Sequence variants of a minibinder against a DUF7831 domain-containing protein

The target was a bacterial DUF7831 domain-containing protein.

Target sequence: MPLEYRKWITREMLQAEPDTLFVFGDNLQRKGLGGQAKSMRGEPNAIGIPTKKRPSNNEDAFFTDQDLDEVRNEIDSEFRRLEAHLIAGGFVVWPEDGIGTGFADLPRRAPKFWDYLEGNRSRLERITS

Starting minibinder sequence: MKSIAQQIAELKKTATPEEMRAFVRENKAAVEKAIGQPNLTDEQLDILAEIFYEYPIGPDNKKFFKGE

This is the structural model for those sequences.
């Protein structure tokens, strides 16, 4: 299946499947090894989609809906890469628990931001069917 | 003879997004051959055109044109 959902993503998986793109919830600073980034950041086939501002759990590090317009282009850029990869016959792995669903808690903190991310994820599913 | 990748790079200099979309649709067979994927849908061609238009011709674009 070109778009796959996996619960247990390990760095060994990324290294064993170098032609597969693996998605994780990232921050705008592109730093830190918290959460999903622990097994993925640093690998050439890891794709970070920003779901918070910084690698921090302080309240001011989380997105709200007011942040969407500022971040939209960076989000779009990552999704365009994933879409083109799928169209070219490549594989994409998405975390089964989703991105932005932990402390970032986008469904509660930024429901429009969440809807935007989910719309793009749903487009990935449609593009390969 | 210019490759489809070269033609897209040249078109990008002057085209609108709509013109790039039309070009990619009109050249479906060449695009399919260059990326190694047959039977692309119109939606898939439009997505590729958007990527070709928005991003510079460079390592990422060369990744898609493997037979070029």
């Amino acid at each position: 299946m070109p778009l796959e959902y996996r619960k247990w993503i390990t760095r060994e998986m990324l290294q064993a499947e170098p032609d597969t793109l693996f998605v994780f919830g990232d921050n705008l600073q592109r730093k830190g090894l918290g959460g999903q980034a622990k097994s993925m950041r640093g690998e050439p086939n890891a794709i970070g989609i920003p779901t918070k501002k910084r690698p921090s759990n302080n309240e001011d590090a989380f997105f709200t809906d007011q942040d969407l317009d500022e971040v939209r282009n960076e989000i779009d850029s990552e999704f365009r890469r994933l879409e083109a990869h799928l169209i070219a016959g490549g594989f994409v792995v998405w975390p089964e628990d989703g991105i932005g669903t932990g402390f970032a808690d986008l469904p509660r903190r930024a429901p429009k931001f969440w809807d935007y991310l989910e719309g793009n994820r749903s487009r990935l599913e449609r593009i390969t069917s | 003879m210019k490759s489809i990748a070269q033609q897209i790079a040249e078109l990008k200099k002057t085209a609108t997004p709509e013109e790039m979309r039309a070009f990619v649709r009109e050249n479906k067979a060449a695009v399919e051959k260059a990326i190694g994927q047959p039977n692309l849908t119109d939606e898939q061609l439009d997505i590729l055109a958007e990527i070709f238009y928005e991003y510079p011709i460079g390592p990422d674009n060369k990744k898609f044109f493997k037979g070029e």

All structures and binding outcomes described here were predicted by computation rather than measured.

1. The first step changed Gln44 to Asp in the binder's third helix, and predicted binding was weaker. The mutation shortened the side chain and added a negative charge, but neither design could be placed reliably on the target, so no contact explained the loss. The starting design remained the current lead.

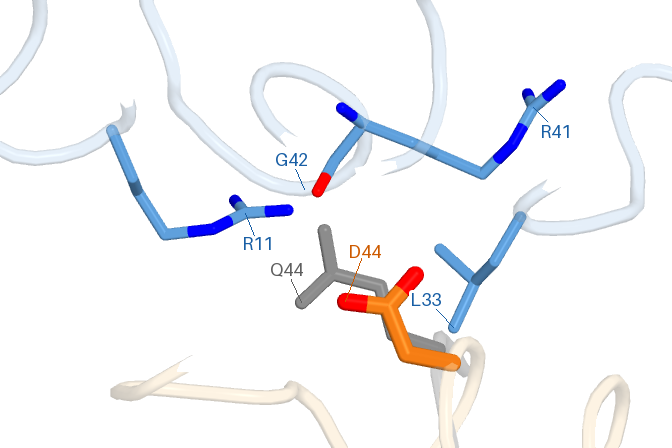
Gln44 to Asp, with the old binder overlaid on the new pose, showing the old side chain in gray, the new one in orange and target Arg11, Leu33, Arg41 and Gly42 in blue. In every panel, a dashed line is a polar contact in that particular model; the discussion ignores those that don't recur across predictions.

2. Gln44 to Tyr and Ile47 to Lys were made together in the third helix, and computed binding went down. An amide became an aromatic ring and a hydrophobic side chain became a cation. With no dependable pose, the effects could not be separated, and neither mutation was kept.

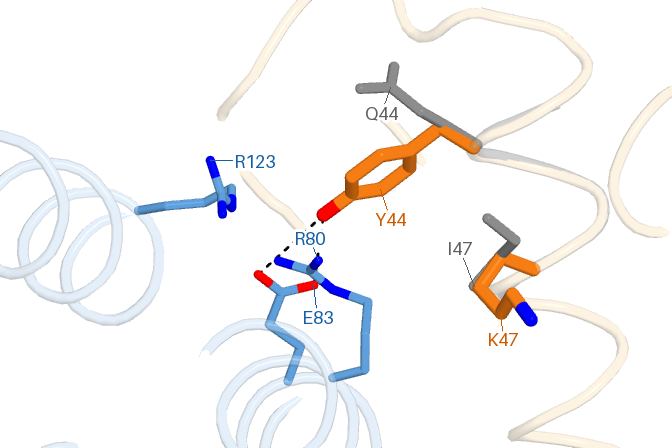
Gln44 to Tyr and Ile47 to Lys beside target Arg80, Glu83 and Arg123, with the old binder overlaid on the new pose.

3. Ile47 to Glu, made alone, was predicted to be deleterious and was dropped. Losing hydrophobic character at this binder position may have been the cause, although the binding mode was too uncertain to confirm it.

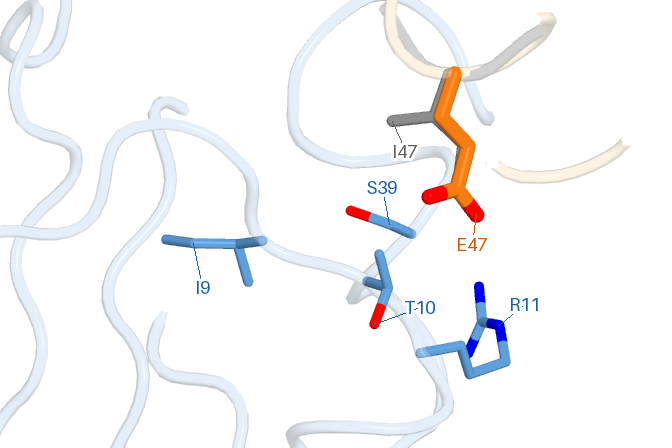
Ile47 to Glu near target Ile9, Thr10, Arg11 and Ser39, with the old binder overlaid on the new pose.

4. Changing Leu40 to His, in the binder loop before the third helix, weakened predicted binding. A polar ring replaced an aliphatic side chain, but no trustworthy contacts accounted for the result. Leu40 was retained.

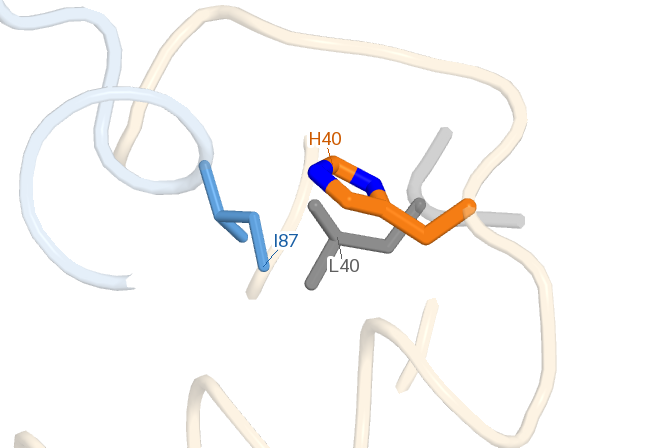
Leu40 to His beside target Ile87.

5. Phe64 to Tyr, in a loop near the binder's C-terminus, was predicted to be about neutral. The ring gained a hydroxyl, but the complex remained poorly defined and no partner could be assigned to it. The current lead did not change.

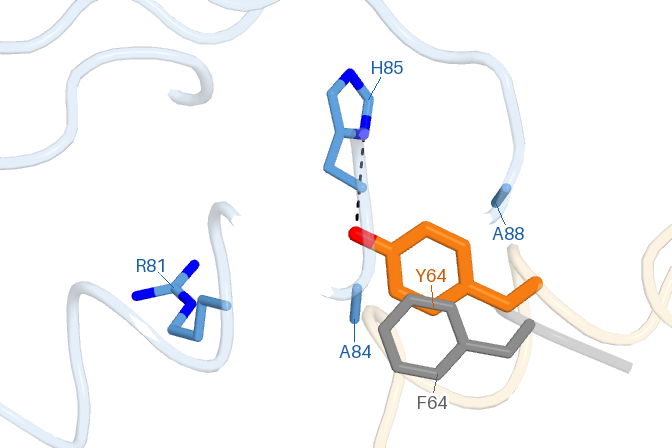
Phe64 to Tyr with target Arg81, Ala84, His85 and Ala88.

6. This step combined Ile35 to Val in the second helix with Ile51 to His in the third, and computed binding fell. One mutation trimmed a hydrophobic side chain and the other introduced a polar ring. The placement stayed uncertain, neither could be singled out, and both were discarded.

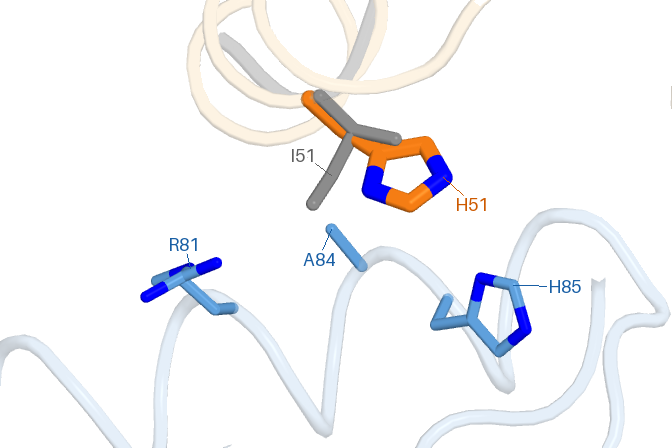
Ile51 to His near target Arg81, Ala84 and His85, with the old binder overlaid on the new pose.

7. With Leu40 to Trp and Gln44 to Glu together, predicted binding was weaker. Extra bulk in the binder's loop and a negative charge on its third helix produced no credible pose from which to read a cause. The pair was not kept.

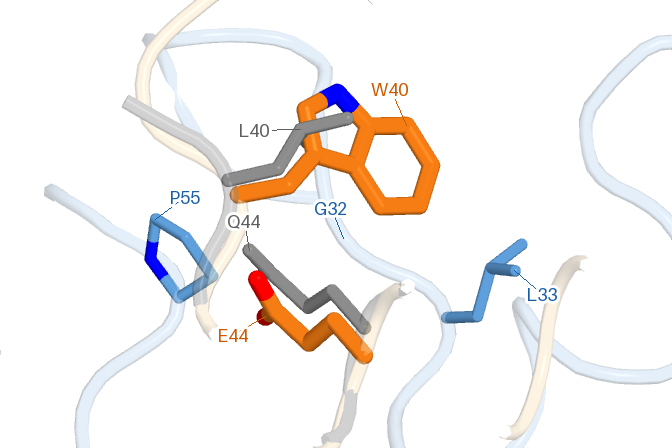
Leu40 to Trp and Gln44 to Glu near target Gly32, Leu33 and Pro55, with the old binder overlaid on the new pose.

8. Leu48 to Phe, in the third helix, lowered computed binding. The side chain stayed hydrophobic, so its size or shape may have mattered, though there were no reliable contacts to support this. Leu48 stayed.

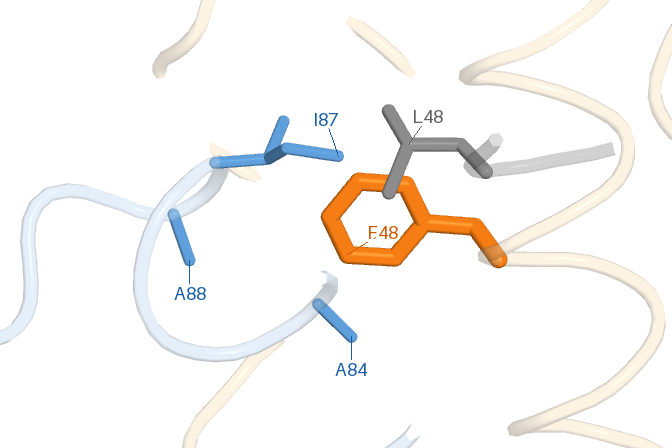
Leu48 to Phe with target Ala84, Ile87 and Ala88.

9. Phe64 to Glu was predicted to be deleterious. The binder's C-terminal loop exchanged an aromatic ring for a carboxylate, and the ill-defined complex left the loss unexplained. The starting design was still the current lead.

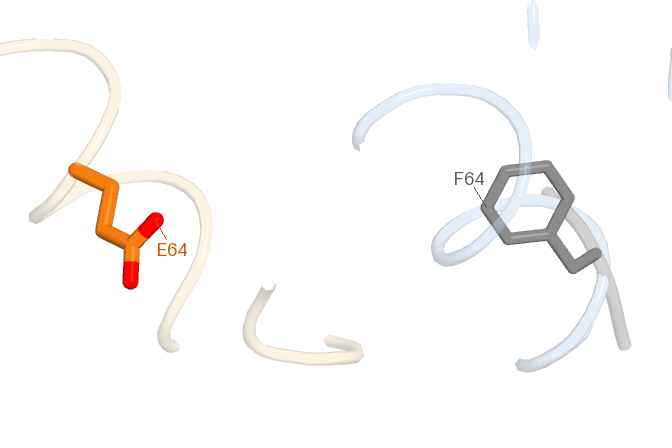
Phe64 to Glu, with the old binder overlaid on the new pose and no target residue close enough to be drawn.

10. Ile51 to Phe was made in the third helix, and computed binding went up sharply. The binder now took a well-defined position, with Phe51 resting against target Arg81 and Ala84. Alanine leaves room on a helix surface, and arginine offers a long side chain for a ring to lie along, so the broad, nonpolar phenyl group probably covered this patch better than branched isoleucine. This variant became the current lead.

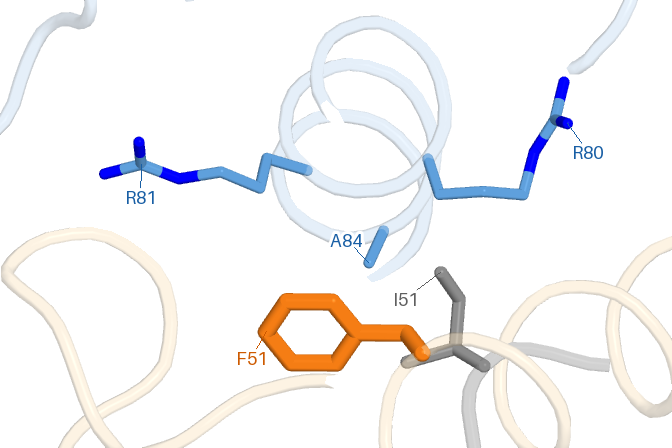
Ile51 to Phe with target Arg80, Arg81 and Ala84.

11. Gln44 to Trp made predicted binding far weaker. In the current lead, Gln44 lay against target Ile87 and formed a hydrogen bond to the backbone of target Ile127. With tryptophan, the binder could no longer be placed reliably. The bulky indole probably could not reproduce the fit and bonding geometry of the slender amide, and Gln44 was retained.

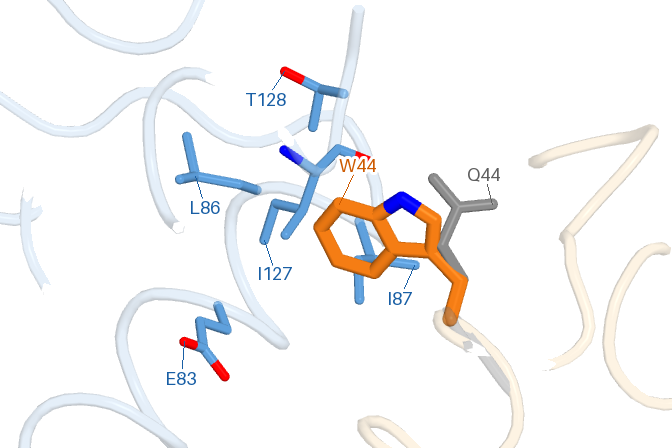
Gln44 to Trp, overlaid on the earlier design's pose, with target Glu83, Leu86, Ile87, Ile127 and Thr128.

12. Ile35 to Glu in the second helix was paired with Glu43 to Arg in the third, and computed binding dropped steeply. Ile35 had only grazed target Ala88, whereas Glu43 had formed a salt bridge with target Arg126. The variant had no settled pose. Repulsion between the arginines was a plausible cause, but a charge in place of Ile35 might also have disturbed the binder's own packing. Neither mutation was kept.

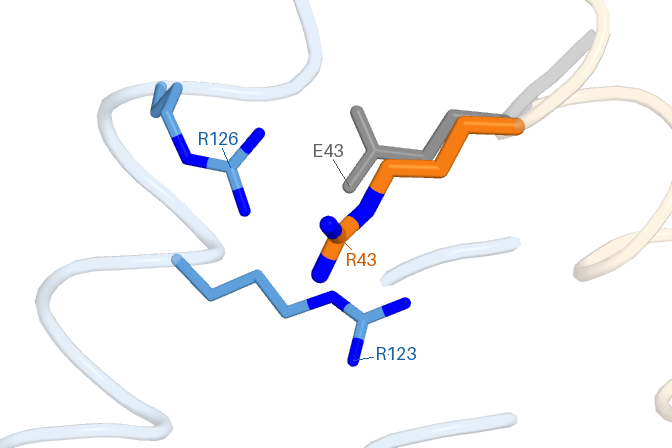
Glu43 to Arg, overlaid on the earlier design's pose, with target Arg123 and Arg126.

13. Phe64 to Tyr, now made in the presence of Phe51, was predicted to be beneficial. Phe64 had made no lasting contact with the target, while Tyr64 formed a hydrogen bond to target His85 and sat against both His85 and Ala88. The same mutation had been about neutral in step 5, suggesting that the hydroxyl helped only once Phe51 had seated the binder. Tyr64 joined the current lead.

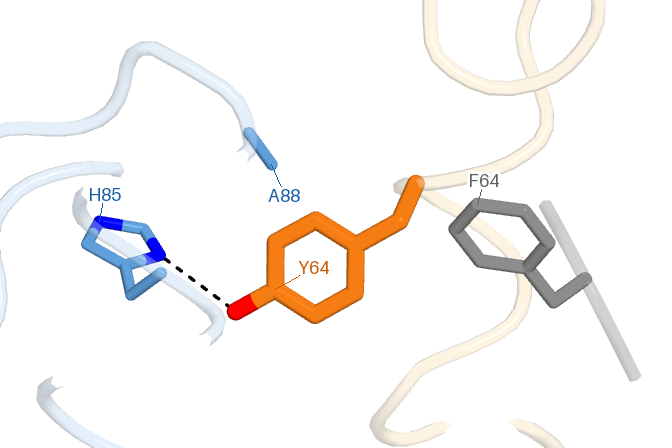
Phe64 to Tyr beside target His85 and Ala88, with the old binder overlaid on the new pose.

14. After Leu48 to His, predicted binding was much weaker. Leu48 had nestled against target Ala84 and Ile87, and the variant lost its defined placement. Those nonpolar side chains offer no hydrogen-bonding partner to an imidazole, which probably made histidine costly to bury. Together with step 8, this suggested that both the shape and the hydrophobicity of leucine mattered, and it was retained.

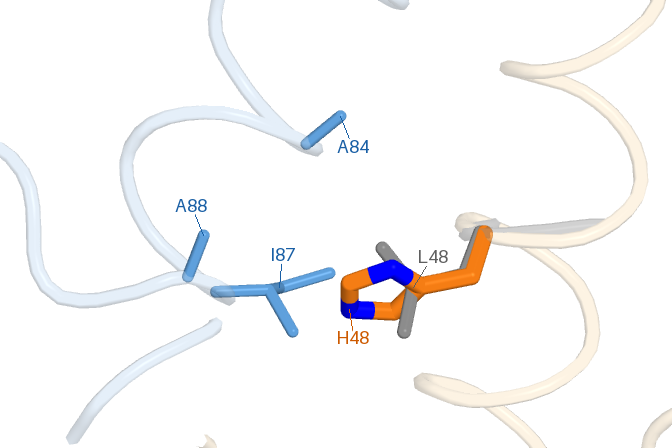
Leu48 to His, overlaid on the earlier design's pose, with target Ala84, Ile87 and Ala88.

15. Glu50 to Asp in the third helix and Tyr55 to Phe in the following loop were made together, and predicted binding was stronger. Glu50 had lain against target Arg80 and formed a salt bridge with it, whereas the shorter Asp50 scarcely reached it. Tyr55 had hydrogen-bonded to the side chain and backbone of target Ser77 and leaned on Arg81, while Phe55 packed across Ser77, Arg80 and Arg81. Better seating of the ring may have outweighed the lost polar contacts, but neither mutation was tested alone. Both were carried into the current lead.

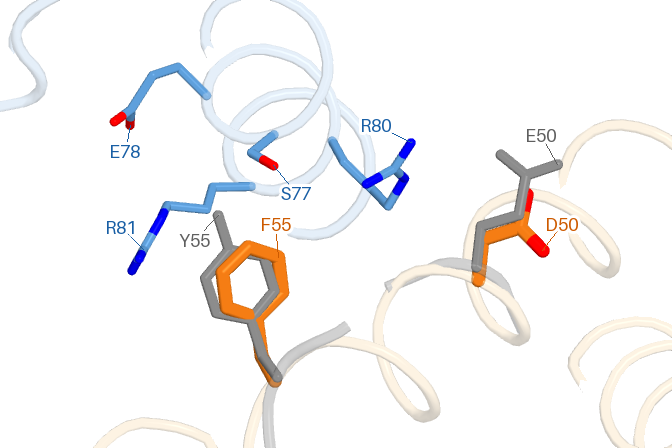
Glu50 to Asp and Tyr55 to Phe with target Ser77, Glu78, Arg80 and Arg81.

16. Gln37 to Ile, in the loop after the second helix, was predicted to be strongly deleterious. Gln37 had rested on target Ala88 and formed a hydrogen bond to its backbone, and the variant had no dependable pose. Backbone groups at the end of a helix often need a polar partner, which an isoleucine side chain cannot supply. This probably explained the loss, and Gln37 stayed.

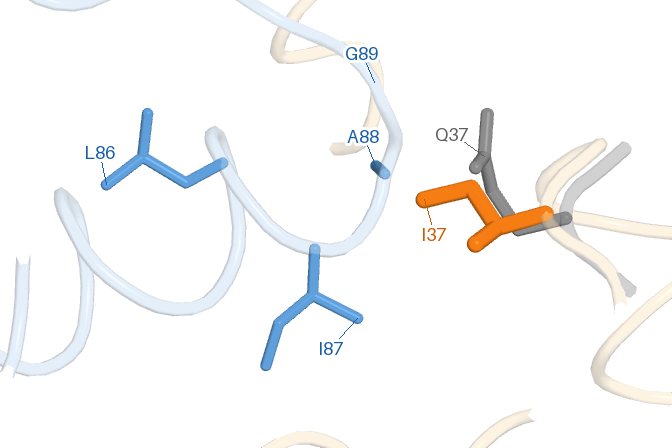
Gln37 to Ile, overlaid on the earlier design's pose, with target Leu86, Ile87, Ala88 and Gly89.

17. When Glu43 to Lys and Glu54 to His were combined in the third helix, computed binding went down greatly. Glu43 had paired with target Arg126 and touched Ile127. Glu54 had formed a salt bridge with target Arg80, besides packing against and hydrogen-bonding to Ser77. The variant's placement was uncertain, plausibly because both arginines lost their acidic partners, though each mutation's share was unknown. Both were discarded.

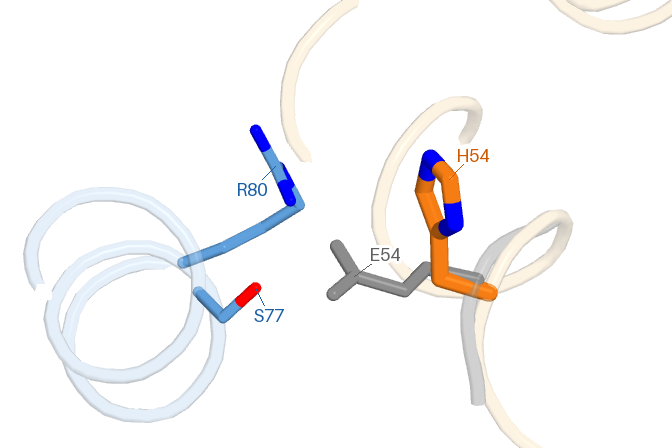
Glu54 to His, overlaid on the earlier design's pose, with target Ser77 and Arg80.

18. Two loop mutations, Gln37 to Glu and Lys66 to Leu, left predicted binding far weaker. Gln37 had bonded to the backbone of target Ala88, which Lys66 only brushed, and no clear binding mode survived the changes. Charged glutamate resembles glutamine in shape but cannot donate a hydrogen bond, an explanation consistent with step 16, although a contribution from Leu66 could not be excluded. The current lead was unchanged.

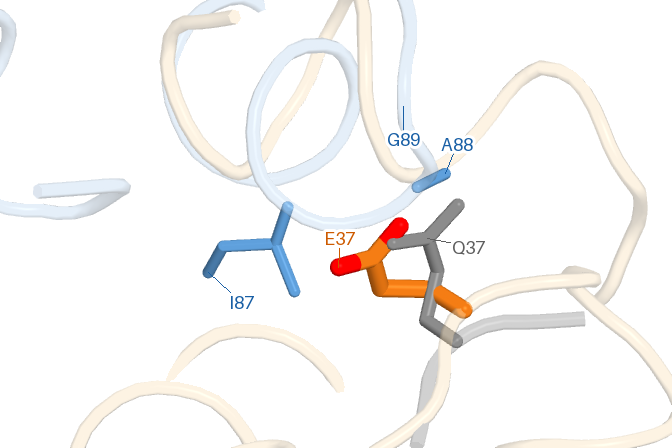
Gln37 to Glu, overlaid on the earlier design's pose, with target Ile87, Ala88 and Gly89.

The best design overall came from step 15 and carried Glu50 to Asp, Ile51 to Phe, Tyr55 to Phe and Phe64 to Tyr. Its predicted binding was far stronger than that of the starting design, and its interface was modelled with confidence.

Final minibinder sequence: MKSIAQQIAELKKTATPEEMRAFVRENKAAVEKAIGQPNLTDEQLDILADFFYEFPIGPDNKKYFKGE

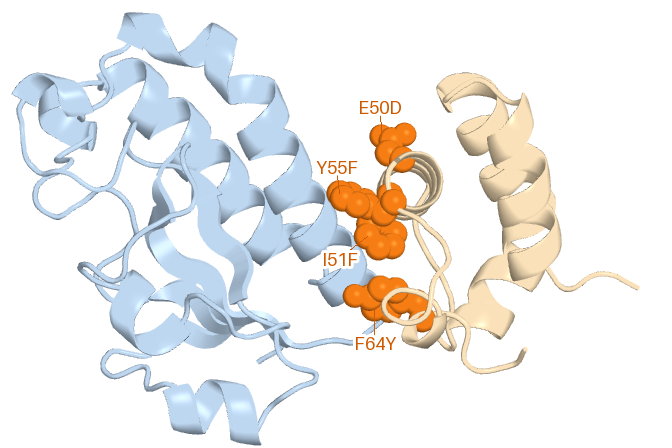
The whole final complex, with the target in pale blue, the binder in pale orange and the side chains that differ from the start as orange spheres.

The predictions favored a binder that laid a hydrophobic helix face along the target's helical stretch from Ser77 to Ala88 and reached across to Arg123, Arg126 and Ile127. Phenylalanine at binder position 51, covering target Arg80, Arg81 and Ala84, gave the largest computed gain. Beside it, aliphatic side chains were preferred: Leu48 against target Ala84 and Ile87, and Ile47 against target Glu83, Ile87, Arg123 and Ile127. Binder Phe55 extended the aromatic surface toward target Ser77, though its predicted benefit was seen only together with Asp50.

Around this center, the predictions favored specific polar partners. These were the acidic Glu43 and Glu54 facing target Arg126 and Arg80, the amides of Gln37 and Gln44 bonding to the target backbone at Ala88 and Ile127, and, once Phe51 was present, Tyr64 bonding to target His85. They argued against polar or charged residues at binder positions 47 and 48, a larger ring at 48, and replacement of either glutamine. Positive charge at position 43 and loss of the acid at 54 also appeared unfavorable, although that evidence came only from paired mutations.